Q: The target is a PB1 domain-containing protein from Papilionidae, possibly just one domain of it: MPTQLVQDNHANDVRVKTVYSGDVMITYIKHNITLEEFTQEMIAICRFLPDQVFTMKWVDEEGDPCTISTQLELDEALRLYELNRDSELTVHGKCYYY

The starting design is a 90-residue minibinder: SLYRYMAAMAEGARLKAALRRFVRENGGLRMRRPRVAAERDLAAVTFYVRSKDGDRVIRAVHREFSDKYKVIIYEKPGGLAEVRVVRKPQ

Modelled complex:
């Protein structure tokens, strides 16, 4: 069956724009990423120290910050990203000392 | 361990050579100031491109290398983008 739409050749990957500590980072994650994998990605991208506690929030269409702290919250962010056909998911990191 | 660190640096050197060739062949781009490191005993390569080339580079490198490597771009002032390619943990 031929596919008439040549869409994203980066199959199912989500473009993530992460803002942390005055830096802006662009990376790709899988649409089915687990919360554990997402957390490890953010640690690697933001170069958090081993004992840093941090939170991640994404910004919805109304400009409201939404916490990503459970798998359900992450899945909802990604679902809305796909539903809205966003070009990227914007995520903000915040680190707590300890 | 020293053994794992040395293996990561050797993989990083091979990755740097592969990235240099790939980026040149897929856009005629020059890797600027490439560096090899071992981050928690995993190979890592960083290099710079012009900011206007960043989107093309991340898409192409991700498509080709994402089986084993994570690609990140850091937007930098002065019209540069820092590209970081890191070995995925198992």
């Amino acid at each position: 069956m031929p596919t008439q739409l040549v869409q994203d050749n980066h199959a199912n990957d989500v473009r993530v724009k992460t803002v942390y500590s005055g830096d802006v980072m662009i990376t790709y994650i899988k649409h089915n990423i687990t919360l554990e994998e997402f957390t490890q990605e953010m640690i690697a991208i933001c170069r958090f120290l081993p004992d840093q506690v941090f939170t991640m929030k994404w910004v919805d269409e109304e400009g409201d910050p939404c916490t990503i702290s459970t798998q359900l919250e992450l899945d909802e962010a990604l679902r809305l990203y796909e539903l809205n056909r966003d070009s990227e998911l914007t995520v903000h990191g915040k680190c707590y000392y300890y | 361990s020293l053994y794992r660190y040395m293996a990561a640096m050797a993989e990083g050197a091979r990755l740097k050579a592969a990235l240099r060739r790939f980026v040149r062949e897929n856009g005629g781009l020059r890797m600027r100031r490439p560096r090899v490191a071992a981050e928690r005993d995993l190979a890592a390569v960083t290099f710079y491109v012009r900011s206007k080339d960043g989107d093309r580079v991340i898409r192409a490198v991700h498509r080709e290398f994402s089986d084993k490597y994570k690609v990140i771009i850091y937007e930098k002032p002065g019209g540069l983008a820092e590209v970081r390619v890191v070995r995925k943990p198992q």

Where do they meet?

A: Binder strand 3 pairs with the target strand around Val24 and Ile26. Binder helix 2 faces target Asp13, Arg15 and Tyr28, while binder Arg84, on strand 4, reaches target Ala44 and Arg47. All structures and binding outcomes here are computed rather than measured.

Q: Tell me what the binder mutation Tyr74Gln does to affinity.

A: It raises predicted affinity greatly. On strand 3, tyrosine rests against target Met25 and hydrogen-bonds to the backbone of target Ile45. Glutamine keeps the Met25 contact and hydrogen-bonds to target Asp23. Binder Arg84 now bonds to the Ile45 backbone and binder Ile73 meets target Ile26, though binder Glu75 loses its pairing with target Val24. A slimmer, flexible side chain may let the strands settle better. This variant becomes the template, the design that further mutations build on.

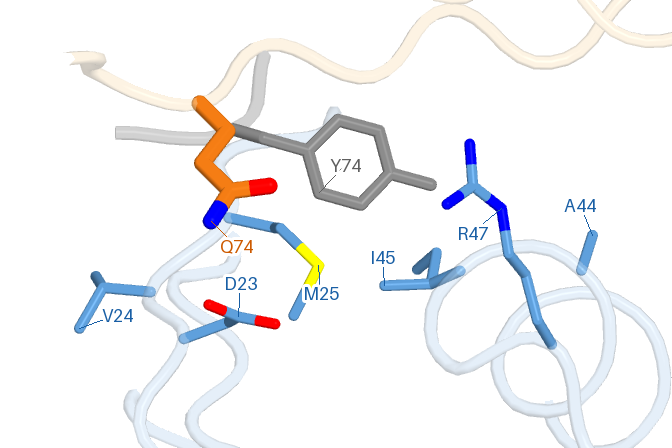
Tyr74Gln near target Asp23, Met25 and Ile45, with the old side chain gray, the new one orange and target residues blue. These views use one predicted model apiece and draw its polar contacts as dashes; a bond that most other predictions lack is treated as absent in the text.

Q: Does Glu75Gly strengthen binding?

A: No, predicted binding gets weaker. Either residue only grazes target Val24, and binder Arg63 trades packing for a salt bridge with target Asp8. The contacts don't explain the loss, but glycine may make strand 3 too flexible. The template stays.

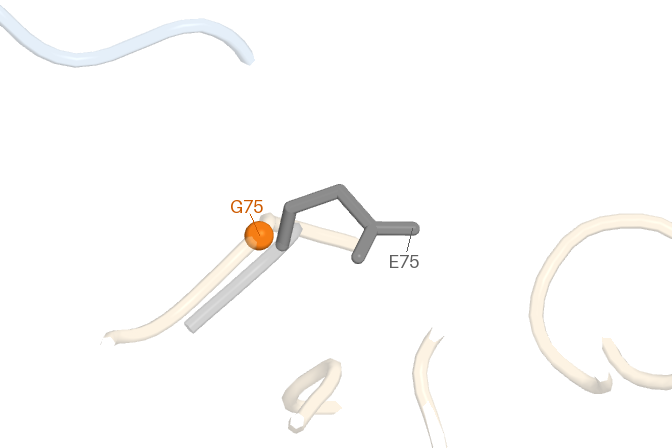
Glu75Gly, with no target residue close enough to draw.

Q: Is Ile58Leu with Ile73Leu a neutral change?

A: No, it's predicted to be beneficial. Position 58, on helix 2, still lies against target Ile26 and Tyr28, and position 73 keeps its backbone bond and packing with Ile26. Binder Arg63 gains a salt bridge to target Asp8. Leucine branches farther from the backbone and may fit this hydrophobic patch better, though neither mutation can be credited alone. Both join the template.

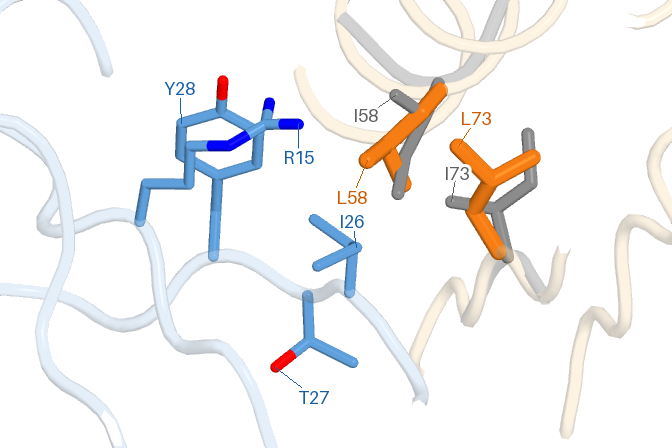
Ile58Leu and Ile73Leu beside target Ile26 and Tyr28.

Q: Do Glu39Tyr, Asp55Tyr and Val71Leu together leave binding unchanged?

A: No, computed binding drops sharply. Binder Glu39, on strand 1, loses its salt bridge to target Arg47. On helix 2, binder Tyr55 replaces a salt bridge to target Arg15 with packing on target Arg15 and Ile26 and a hydrogen bond to target Glu88. Position 71 stays marginal, while binder Arg40 loses its bonds to the target backbone. Lost charge pairing or added bulk could be responsible. None is kept.

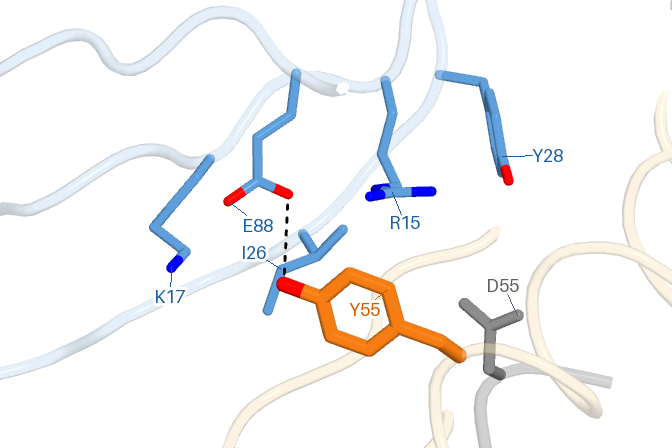
Asp55Tyr among target Arg15, Ile26 and Glu88.

Q: Is the variant with Glu39Gln, Ser66Gln and Arg84Lys worth synthesizing for tighter binding?

A: No, it's expected to bind far worse, so the template stands. Binder Gln39 gives up the salt bridge to target Arg47, and position 66, on helix 2, switches its hydrogen bond from target His10 to target Lys30. Binder Lys84 loses arginine's bonds to the backbone of target Ala44 and Ile45, yet stays near the positive Arg47. That may leave repulsion with little compensation, though no mutation is isolated.

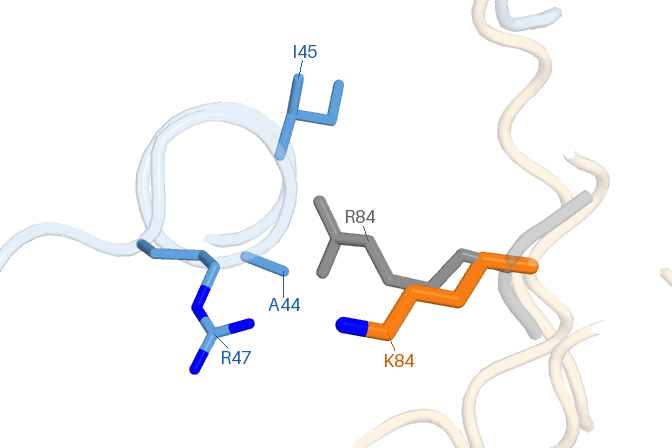
Arg84Lys near target Ala44, Ile45 and Arg47.

Q: Tell me what Ser66Gly, Lys70Leu and Pro89His do to affinity.

A: Together they raise predicted affinity. On strand 3, binder Leu70 gives up lysine's salt bridge to target Glu41 and bond to the target Tyr28 backbone, but extends its packing from target Thr27 and Glu41 to Ile45. Binder Gly66 loses the bond to target His10, which binder His62 and Asp67 now engage. Loop position 89 still touches target Gln40. Added hydrophobic contact plausibly helps, but the credit belongs to the set. All three enter the template.

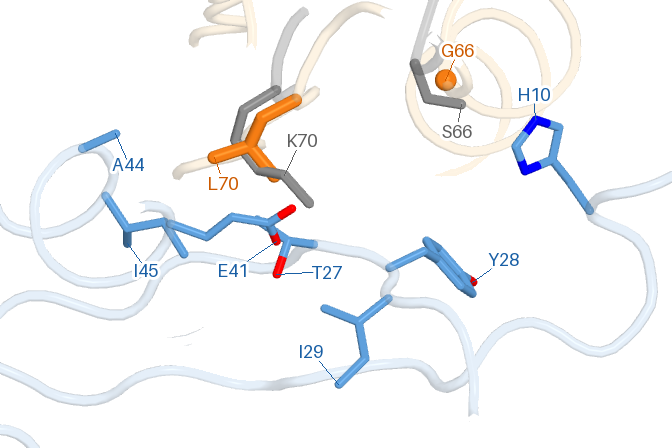
Lys70Leu and Ser66Gly with target His10, Thr27, Glu41 and Ile45.

Q: Does Asp55Glu strengthen binding?

A: No, modelled binding stays about the same. The longer acid keeps the salt bridge to target Arg15 and adds a hydrogen bond to target Tyr28, perhaps offset by the cost of ordering a more flexible side chain. The template keeps aspartate.

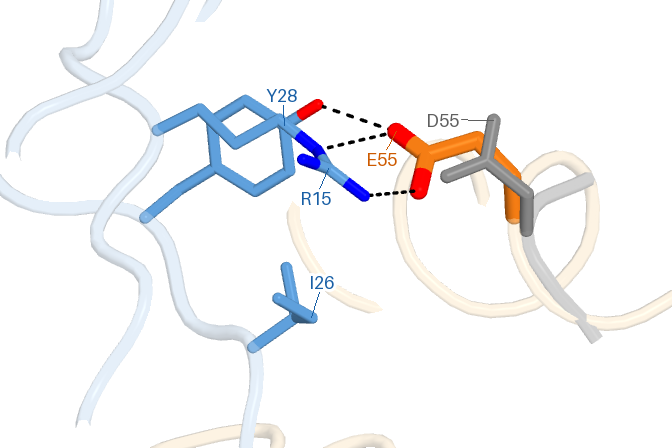
Asp55Glu near target Arg15 and Tyr28.

Q: Is combining Arg40Asn, Asp67Asn and His89Pro neutral?

A: Yes, essentially neutral in the predictions. Loop position 40 loses its hydrogen bond to target Gln40, which binder Pro89 still touches. On helix 2, binder Asn67 bonds to target His10 as aspartate does, suggesting that this contact needs no charge. The template is unchanged.

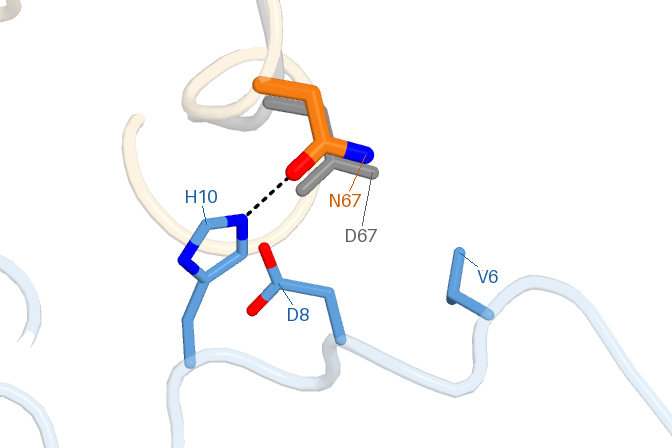
Asp67Asn near target Asp8 and His10.

Q: Do Glu39Ile and Val71Ile leave binding unchanged?

A: Yes, predicted binding hardly moves, and neither is adopted. Position 71 still only brushes target Ile26 and Thr27. Binder Ile39 loses the salt bridge to target Arg47, so that bridge looks dispensable here, and its loss alone probably doesn't explain the earlier large drops.

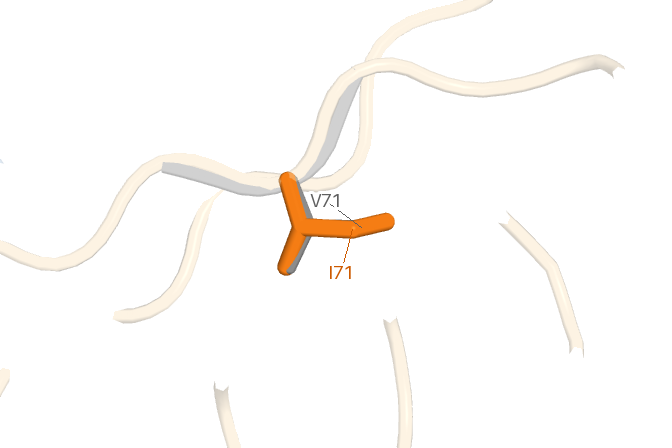
Val71Ile, with no target residue near enough to show.

Q: Is the variant with His62Gln, Gly66Trp and Arg84Tyr worth making?

A: No, it's predicted to bind worse. Binder Gln62 stays against target Tyr28 but exchanges bonds to target His10 and Asp13 for bonds to target Asn12, which binder Trp66 scarcely reaches. Binder Tyr84 loses the backbone bonds to target Ala44 and Ile45. Removing Arg84 again accompanies a decline, although the helix mutations may contribute. The template stays.

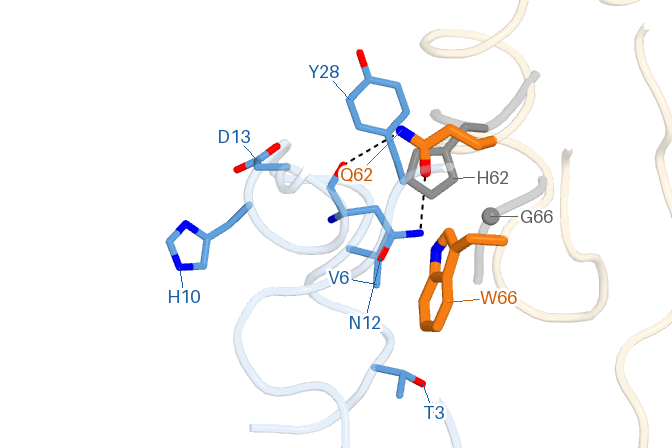
His62Gln and Gly66Trp near target His10, Asn12, Asp13 and Tyr28.

Q: What do Glu64Arg, Val86Leu and His89Pro do to affinity?

A: They leave computed affinity about the same. Position 64, on helix 2, has no lasting target contact either way. Binder Leu86, on strand 4, just reaches target Ala44, and binder Pro89 and Arg40 let go of target Gln40. These positions seem peripheral, and nothing carries forward.

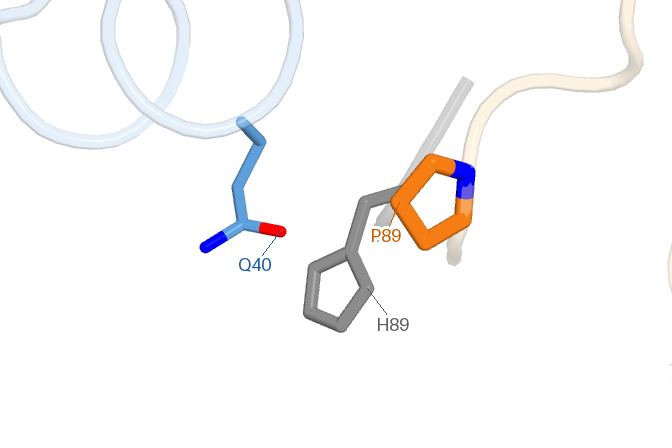
His89Pro beside target Gln40.

Q: Does Gly66Pro with Gln74Met strengthen binding?

A: No, predicted binding is similar, so the template holds. Binder Pro66 loses a faint contact with target His10. Binder Met74 lies against target Asp23 and Met25 without glutamine's hydrogen bond, suggesting that the gain over tyrosine owes more to shape than to that bond.

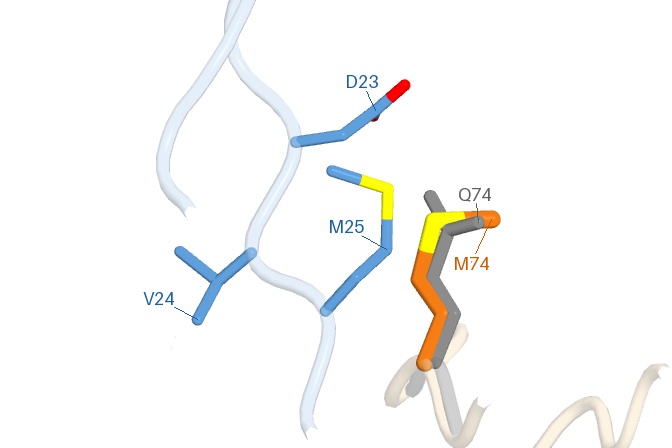
Gln74Met beside target Asp23, Val24 and Met25.

Q: Is Leu42Arg with His89Pro a neutral change?

A: Yes, it's modelled as neutral. Neither residue at position 42, on strand 2, steadily contacts the target, and proline rests on target Gln40 as histidine does. Neither mutation is retained.

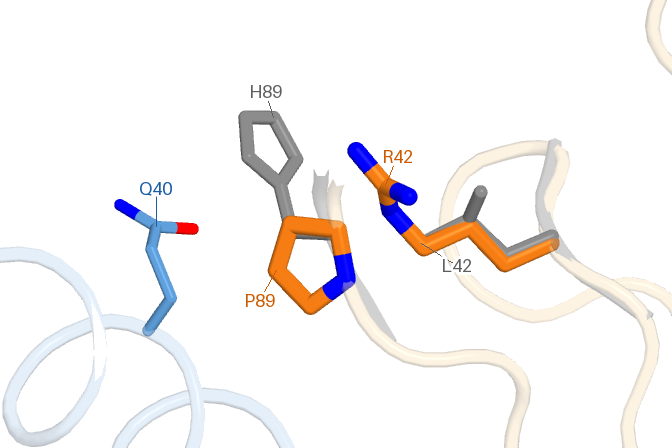
His89Pro and Leu42Arg with target Gln40.

Q: Does Leu73Met leave binding unchanged?

A: Yes, the prediction is about level. Methionine adds packing against target Ile26 that leucine lacks in the current template, but both make the backbone hydrogen bond to it, which may matter more. Leucine stays.

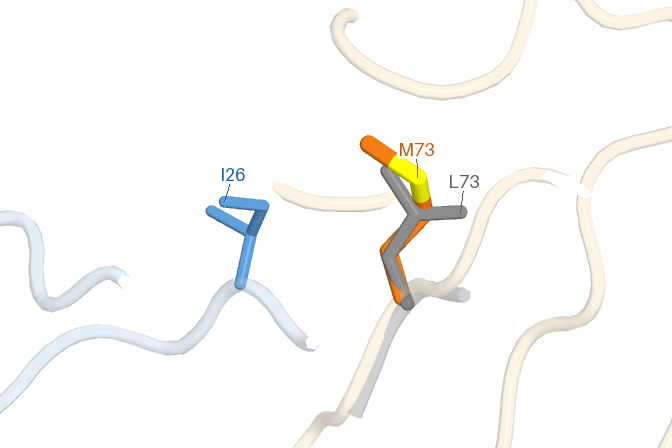
Leu73Met beside target Ile26.

Q: Is Asp55Thr worth synthesizing if I want tighter binding?

A: Probably not; predicted binding looks unchanged. Threonine loses the salt bridge to target Arg15, while binder Arg59 gains a possibly compensating hydrogen bond to target Tyr28. Charge at position 55 thus seems optional, and any harm from tyrosine there more likely reflects bulk. The template keeps aspartate.

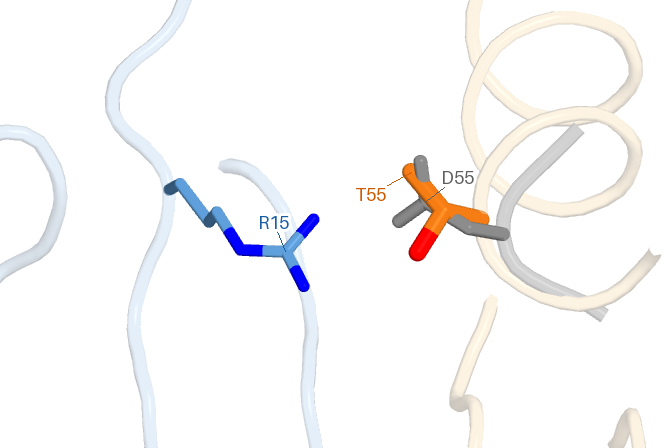
Asp55Thr near target Arg15.

Q: Tell me what Arg40Asp, His62Tyr and Glu75Gln do to affinity.

A: They leave expected affinity much as it is. Binder Tyr62 preserves histidine's bonds to target His10 and Asp13 and its packing on target Tyr28, so another polar ring appears to serve. Binder Asp40 and Gln75 have no stable contact, giving up a bond to target Gln40 and a light touch on target Val24. The template stands.

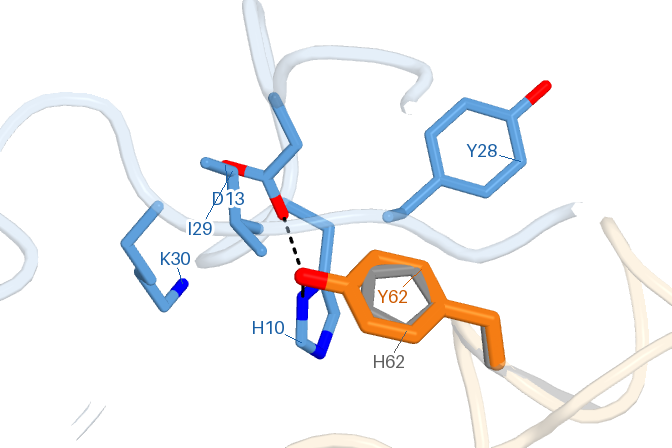
His62Tyr among target His10, Asp13 and Tyr28.

Q: Does Asp41Gly with His89Pro strengthen binding?

A: No, computed binding stays about the same. Loop position 41 makes no steady target contact before or after, and position 89 remains against target Gln40. Neither mutation is kept.

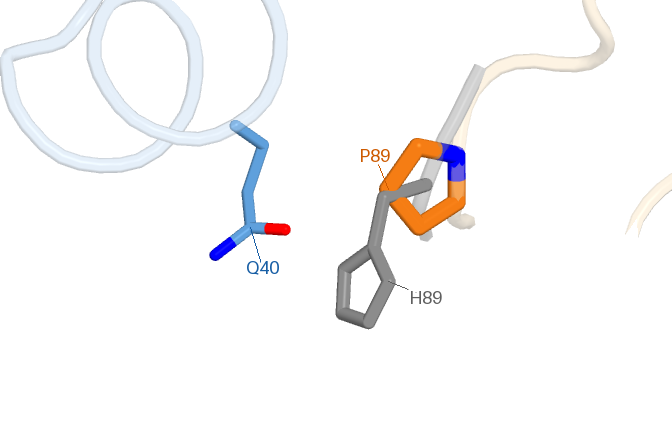
His89Pro next to target Gln40.

Q: Which design comes out best overall?

A: The template carrying Ile58Leu, Ser66Gly, Lys70Leu, Ile73Leu, Tyr74Gln and Pro89His. It is predicted to bind far better than the start, with a confidently modelled interface.

Its sequence is: SLYRYMAAMAEGARLKAALRRFVRENGGLRMRRPRVAAERDLAAVTFYVRSKDGDRVLRAVHREFGDKYLVILQEKPGGLAEVRVVRKHQ

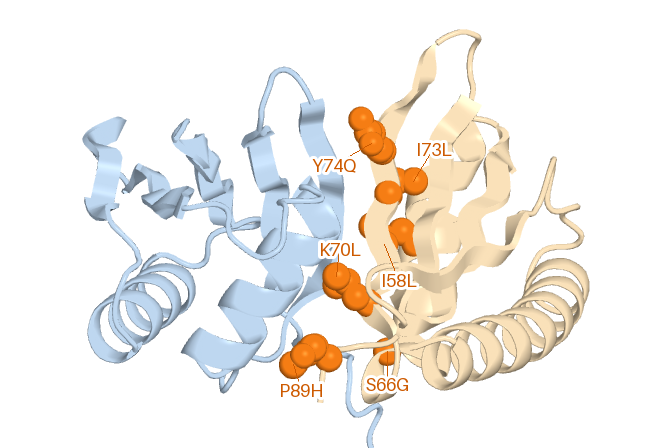
The final complex, with the target pale blue, the binder pale orange and side chains that differ from the start as orange spheres.

Q: So what does this target want from a binder?

A: The predictions favor a paired strand with hydrophobic side chains. Binder Leu70 and Ile72 cover target Met25, Thr27 and Ile45, and leucine or methionine at 73 pairs with target Ile26. Position 74 does best with flexible glutamine or methionine against target Asp23 and Met25.

On binder helix 2, they favor Leu58 against target Ile26 and Tyr28, and histidine or tyrosine at 62 to reach target His10 and Asp13. Binder Arg84 looks worth keeping for its bonds to the target backbone, although it is never changed alone. Salt bridges from binder positions 39 and 55 appear individually optional, and loop positions 40, 41 and 89 are tolerant.

The predictions argue against tyrosine at binder position 74 and glycine at 75 and, less certainly, against a bulky ring at 55 or replacing Arg84.